Designing a minibinder against a cyanobacterial response regulatory domain

A phenylalanine projects from a helix of the target, between a cluster of aspartates and a patch of nonpolar side chains. The target is a response regulatory domain-containing protein from Cyanobacteriota, and the binder is a helical miniprotein of 89 residues. All structures and binding effects described here are computed, not measured.

Target sequence: MALVLIIDDAAFSRRMIRKFLQVDGYEILEASNGREGLEMVHKHQPNCVLADILMPEMNGFEFLQALQDEQLKIPTIIISADIQDGSRNQSYQLGAVNFINKPPKESELRAAVQQVLNTKE

Starting binder: SEERKKREVEEFLLRFIEEMGREYGLPREAVEGMKREIRKNARILTADDLGEFALKLIDFYFAGLGDPSMEEPHRKVYEKLKRELKRFQ

Co-folded model of the target and the binder:
Amino acid sequence: MALVLIIDDAAFSRRMIRKFLQVDGYEILEASNGREGLEMVHKHQPNCVLADILMPEMNGFEFLQALQDEQLKIPTIIISADIQDGSRNQSYQLGAVNFINKPPKESELRAAVQQVLNTKE
Amino acid sequence: SEERKKREVEEFLLRFIEEMGREYGLPREAVEGMKREIRKNARILTADDLGEFALKLIDFYFAGLGDPSMEEPHRKVYEKLKRELKRFQ
Repeated sequence: MALVLIIDDAAFSRRMIRKFLQVDGYEILEASNGREGLEMVHKHQPNCVLADILMPEMNGFEFLQALQDEQLKIPTIIISADIQDGSRNQSYQLGAVNFINKPPKESELRAAVQQVLNTKE
Repeated sequence: SEERKKREVEEFLLRFIEEMGREYGLPREAVEGMKREIRKNARILTADDLGEFALKLIDFYFAGLGDPSMEEPHRKVYEKLKRELKRFQ
């Protein structure tokens, strides 16, 4: 059973994303900022992370940087309302494996997670 | 100015979400959650993009419900919001 971590300070968004992913049978963990997300990565070693950029304490770029600094190879998909190419490009430079516009469509989100989990095998 | 337009669109969207919640009996948590997302992303979006974000947020919420009885409310709300946003164009 695959373990997916959702990092987003908006409880509404985390709840809806969880509902979209529940049909695929993943175990879901949640964090409300990048620092909590990193703690959850250390403790639980999720197979996939979904992270917002705009968050208090530790934003999504800082989270991605922390993963790189620690050489943690946890596939991370960025979900962001920021439609500027700069944020997309920076996400990939920091090691994100995908970038999805927020709010995500159910089919796009599920496909992206499935792709990550299938490739990791 | 662009800043004034964004404030006007944001205020309209927050009121629209509140009214929608009352009309269709949506949970307070959902109404407040959508309003919070609007406020959060108004910081980085233009007025036009904030309007588009709100339309997508409506779709996001109703899709997450997975409730066929809410398909007509979803459609009505989406179309009403889309029409009213034209005031700001």

The phenylalanine is target F12, and the aspartates are D8, D9 and D52. The binder faces them with helices 2 and 3. Each trial alters the working design, meaning the best design so far, and is compared with it.

Q: Trial 1 is E37K+D49T. Binder E37, in helix 2, forms a salt bridge with target K102, hydrogen-bonds to S13, touches A10 and lies near the like-charged D8. Binder D49, in helix 3, rests on target I83. What happens?

A: Predicted binding is far weaker, and the binder cannot be placed reliably. A lysine facing target K102 could turn attraction into repulsion, although D49T may contribute.

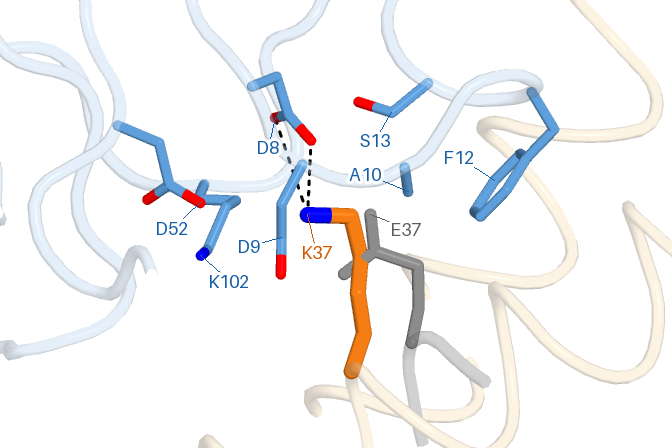
E37K, with the old side chain gray, the new one orange, and target residues including D8, S13 and K102 blue. Dashes in these pictures mark polar contacts in a single prediction; some don't hold up in repeat predictions, and the text doesn't count them.

Q: Trial 2 is A30G+E37R, both in helix 2. Binder A30 grazes target F12, while E37 pairs with target K102. How does this fare?

A: The calculation strongly disfavors it and finds no dependable arrangement. Arginine may meet the same repulsion as lysine despite the nearby aspartates, and glycine may loosen the helix.

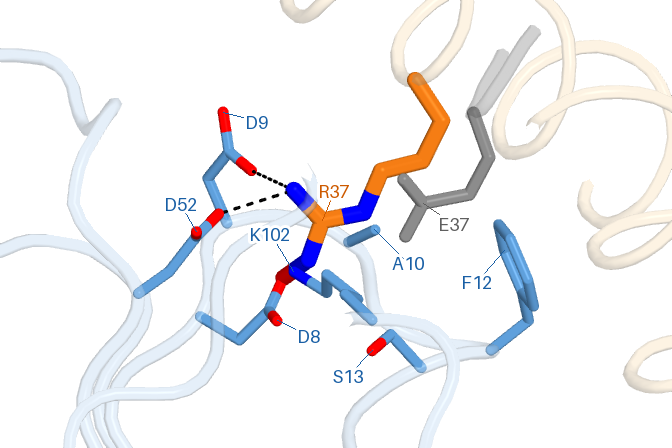
E37R beside target D8, D9, S13 and K102.

Q: Trial 3 is M34A+A63L. Binder M34, in helix 2, lies against target F12, and binder A63, in helix 3, against target F20. What follows?

A: The variant is predicted to bind worse. A34 has no lasting contact, L63 only brushes target M16 and K19, and binder L57 and F60 lose target F12, though binder A30 gains it. The nonpolar fit around F12 probably suffers, through either change or both.

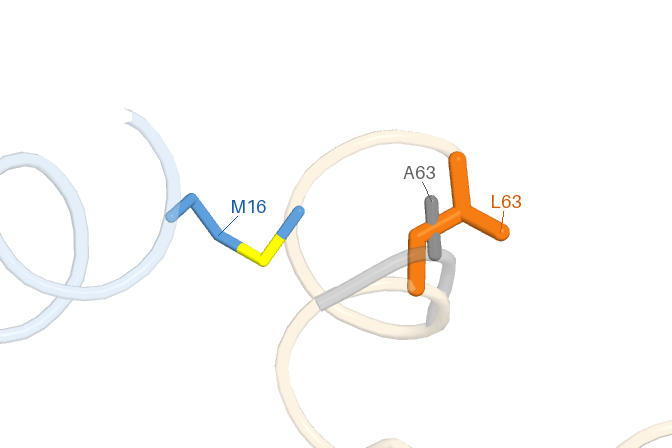
A63L near target M16, with the old binder laid onto the new pose.

Q: Trial 4 is K40I+F60K. Binder K40, in helix 2, forms salt bridges with target D8, D9 and D52, touches L54 and hydrogen-bonds to its backbone. Binder F60, in helix 3, nestles among target F12, S13, M16, F20, P103 and P104. What is the effect?

A: Predicted binding is much weaker, with no trustworthy model of the complex. Either change could explain this, since one removes the aspartates' positive partner and the other puts a charge into a largely nonpolar pocket.

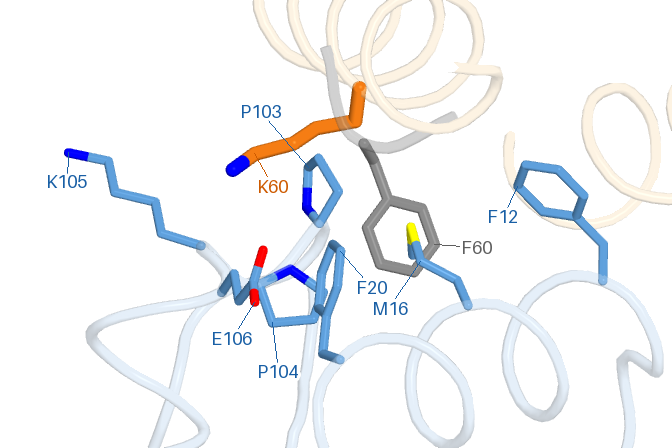
F60K among target F12, M16, F20, P103 and P104.

Q: Trial 5 is N41M. Binder N41, in helix 2, sits against target A81. How does methionine compare?

A: It is disfavored by the calculation. M41 still touches A81, but binder E37 loses its hydrogen bond to target S13, K40 its bridge to target D8, and F53 its contact with target K102. Methionine seems to unsettle the neighboring polar network.

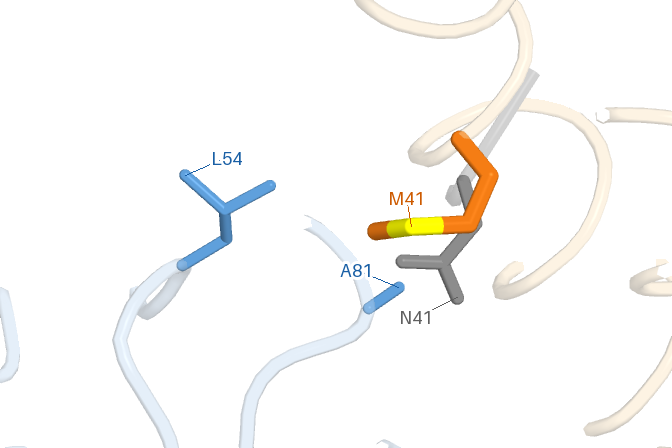
N41M next to target L54 and A81.

Q: Trial 6 is K40Y, replacing the binder lysine that bridges the target's aspartates. What does the ring do?

A: Predicted binding becomes far weaker. Y40 hydrogen-bonds to target D9 and touches D9 and L54, but the salt bridges vanish, and binder E37 loses its bond to target S13. A neutral hydroxyl is probably a poor substitute for a positive charge among clustered acids.

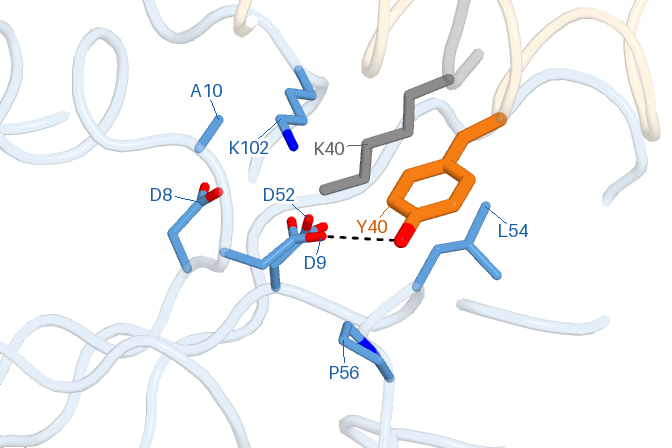
K40Y facing target D8, D9, D52 and L54.

Q: Trial 7 is N41Q+G64A. Binder N41 touches target A81, and binder G64, in helix 3, skims target M16, K19 and F20. What results?

A: The pair is predicted to bind better and enters the working design. Q41 keeps the A81 contact, while A64 settles against target M16 and F20. The added methyl plausibly fills a gap and steadies the helix, but the trial does not separate the two changes.

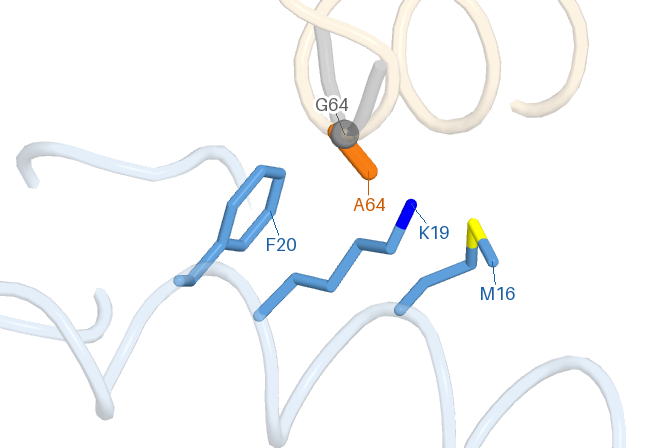
G64A beside target M16, K19 and F20.

Q: Trial 8 is E29D. Binder E29, in helix 2, has no persistent contact with the target. Does shortening it matter?

A: Predicted binding is stronger, and D29 is carried forward. It forms a salt bridge with target R15. The shorter, less flexible side chain may hold its charge more consistently near the arginine.

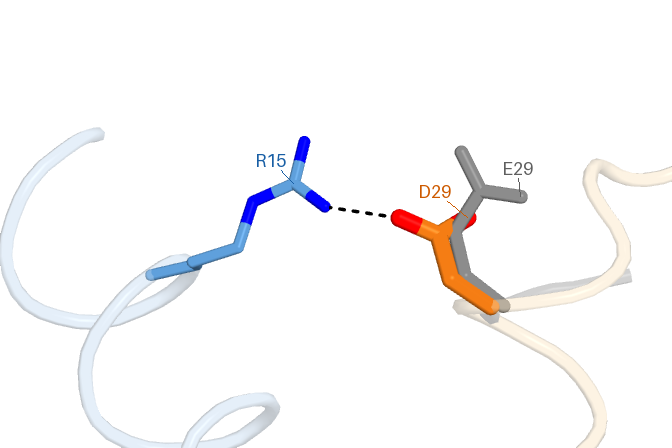
E29D with target R15.

Q: Trial 9 is E37V. Binder E37 bonds with target S13 and K102 but sits near the negative D8. How does an uncharged side chain do?

A: The calculation disfavors it. V37 touches target F12 in place of the polar partners, and binder F60 loses contact with target S13. The glutamate's bonds apparently outweigh any repulsion from D8.

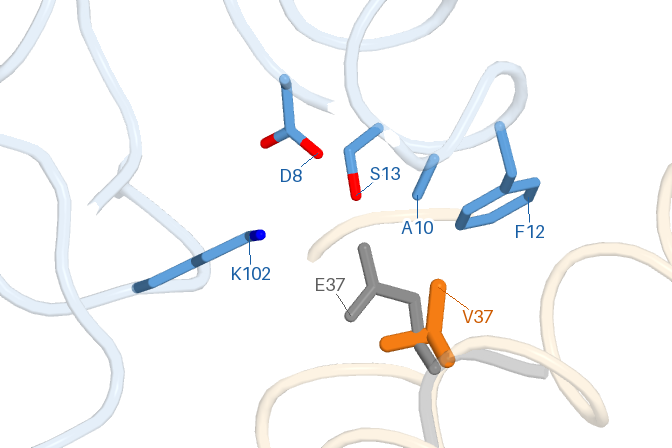
E37V near target D8, F12, S13 and K102.

Q: Trial 10 is M34F+A64V. Binder M34 leans on target F12, and A64 on target M16 and F20. What comes of enlarging both?

A: This design is predicted to bind far worse. V64 adds target K19, but F34 finds no stable partner, and binder F60 loses target F12, S13 and I17, the last a neighbor it has in the working design. Despite some gains elsewhere, the extra bulk may lift F60 partly out of its pocket.

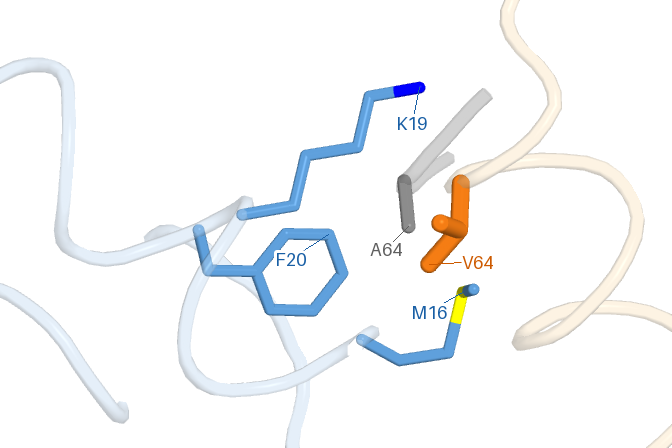
A64V against target M16, K19 and F20.

Q: Trial 11 is G33L+F60W. Binder G33, in helix 2, scarcely reaches target F12, while F60 occupies the target's nonpolar pocket. What is the outcome?

A: Predicted binding is much weaker. L33 meets target A11 and F12, and W60 keeps the phenylalanine's neighbors, yet binder E37 loses target A10 and A64 loses target F20. The larger residues may wedge the surfaces apart.

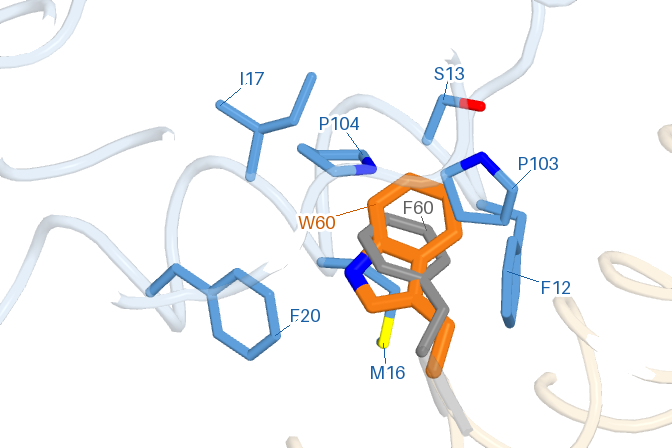
F60W among target F12, M16, I17, F20 and P104.

Q: Trial 12 is D49P+L57K, both in helix 3. Binder D49 contacts target I83, and L57 lightly meets target F12 and P103. How does the pair fare?

A: It is heavily disfavored by the calculation, which settles on no reliable placement. Proline can distort a helix, and lysine would bring a charge beside nonpolar residues, so either may be responsible.

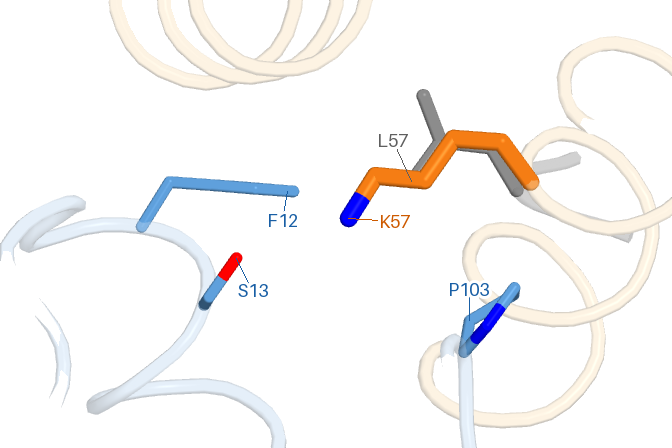
L57K near target F12, S13 and P103.

Q: Trial 13 repeats K40Y on the updated working design, where binder K40 still bridges target D8, D9 and D52. What happens this time?

A: Again the variant is predicted to bind far worse. Y40 touches target L54 and hydrogen-bonds to its backbone, while binder I44 loses target D82. Because the L54 interactions survive, the missing charge is the likeliest cause.

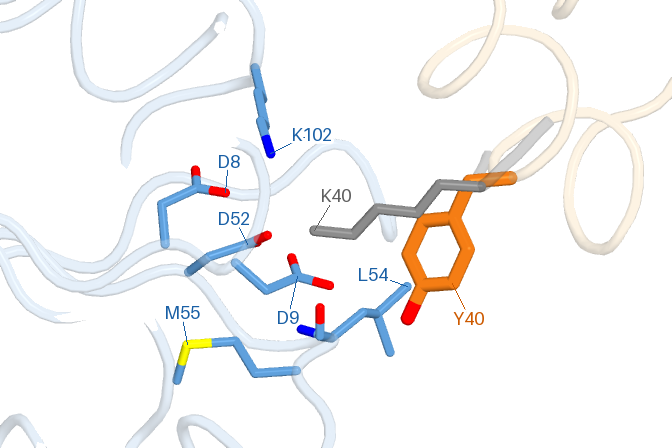
K40Y with target D8, D9, D52, L54 and K102.

Q: Trial 14 is E37F+F60L. Binder E37 engages target S13 and K102, and F60 spans the target pocket from F12 to P104. What follows?

A: Predicted binding is far weaker, and no convincing complex emerges. Phenylalanine cannot make the glutamate's polar bonds, and leucine may underfill the pocket, though their shares are unknown.

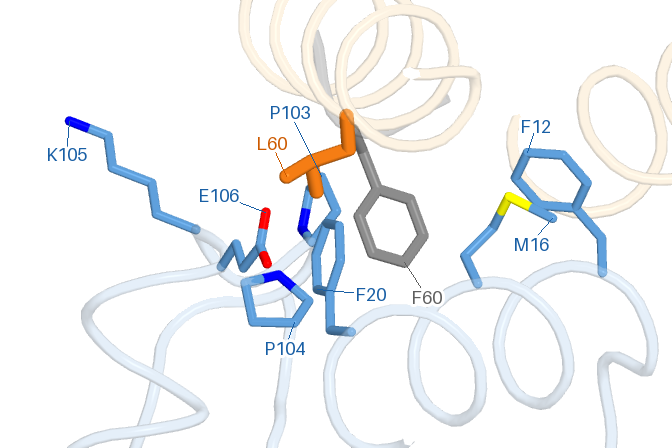
F60L among target F12, M16, F20 and P103, with the variant laid onto the earlier design's pose.

Q: Trial 15 is F60W+A64G. Binder F60 sits in the pocket, with A64 a turn away against target M16 and F20. What does enlarging one and shrinking the other do?

A: The result is predicted to bind worse. W60 retains the pocket contacts and hydrogen-bonds to the backbone of target P104, but G64 makes only glancing contact and binder A63 loses target F20. Looser packing along helix 3 may cost more than the new bond returns.

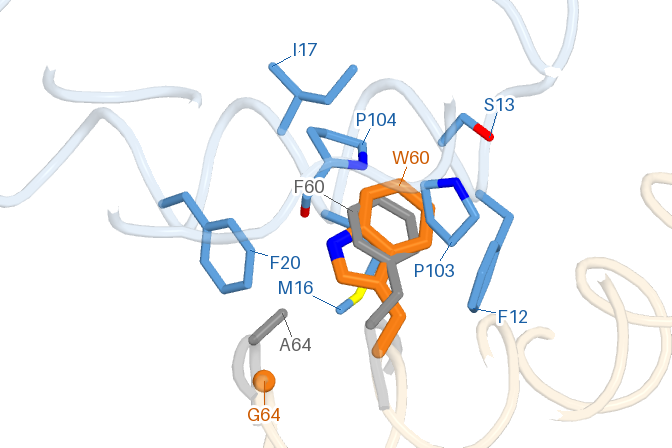
F60W+A64G with target F12, M16, F20 and P104.

Q: Trial 16 is M34W+L57S. Binder M34 rests on target F12, and L57 grazes target F12 and P103. What is the effect?

A: The calculation strongly disfavors it. W34 holds no consistent contact, and S57 just brushes P103. Binder E37 loses target A10 and S13, although A30 gains target F12 and R36 bridges to target D9. This pattern suggests that helix 2 shifts into a poorer position.

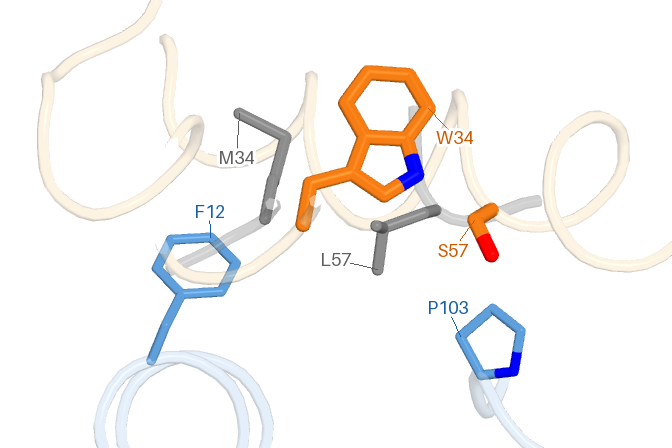
M34W+L57S near target F12 and P103.

Q: Trial 17 is D29E+F60E. Binder D29 pairs with target R15, and F60 fills the nonpolar pocket. How do glutamates compare?

A: Predicted binding is much weaker. E29 keeps the R15 bridge, so either acid can reach it. E60 touches target P103, P104 and K105 but loses F12, S13, M16, I17 and F20. Replacing the ring with a charge is probably the main cost, though it is not tested alone.

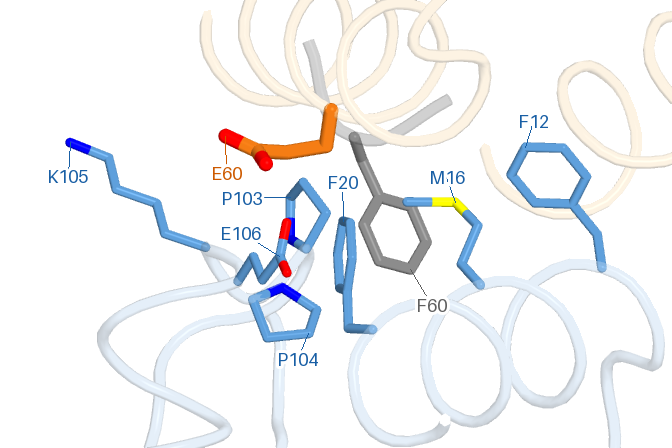
F60E with target F12, M16, F20, P103, P104 and K105.

Q: Trial 18 is R36A+V77I. Neither binder R36, in helix 2, nor V77, in helix 4, keeps in contact with the target. What results?

A: The pair is favored by the calculation and is kept. Neither new residue has a lasting target contact, so the contacts do not explain the gain. An effect on the binder's own fold is possible.

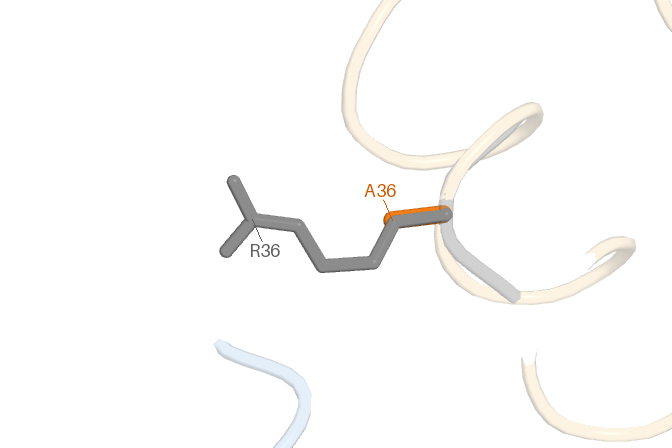
R36A, with no target residue close enough to be drawn.

The best design overall carries E29D+R36A+N41Q+G64A+V77I. It is predicted to bind far better than the start, and its interface is modelled with confidence.

Final binder: SEERKKREVEEFLLRFIEEMGREYGLPRDAVEGMKAEIRKQARILTADDLGEFALKLIDFYFAALGDPSMEEPHRKIYEKLKRELKRFQ

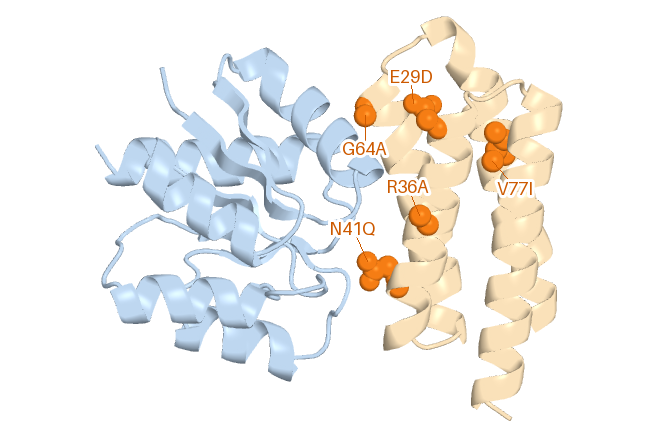
The final complex, with the target pale blue, the binder pale orange and side chains that differ from the start as orange spheres.

The predictions favor a binder that serves both the charged and the nonpolar parts of this site. On helix 2, that means lysine at 40 for target D8, D9 and D52, glutamate at 37 for target S13 and K102, aspartate at 29 for target R15, and a flexible methionine at 34 against target F12. On helix 3, it means phenylalanine at 60 in the pocket and small alanines at 63 and 64 beside target F20. Binder Q41, I44, F53, K56, L57 and Y61 complete the contact surface.

The calculation disfavors removing the charge at binder 37 or 40 and placing methionine at 41. Less certainly, because the evidence comes from paired changes, it also disfavors a positive charge at 37, a charged or differently sized residue at 60, polar residues at 57, and extra bulk at 33, 34, 63 or 64. A new contact tends to help predicted binding only when the existing ones stay in place.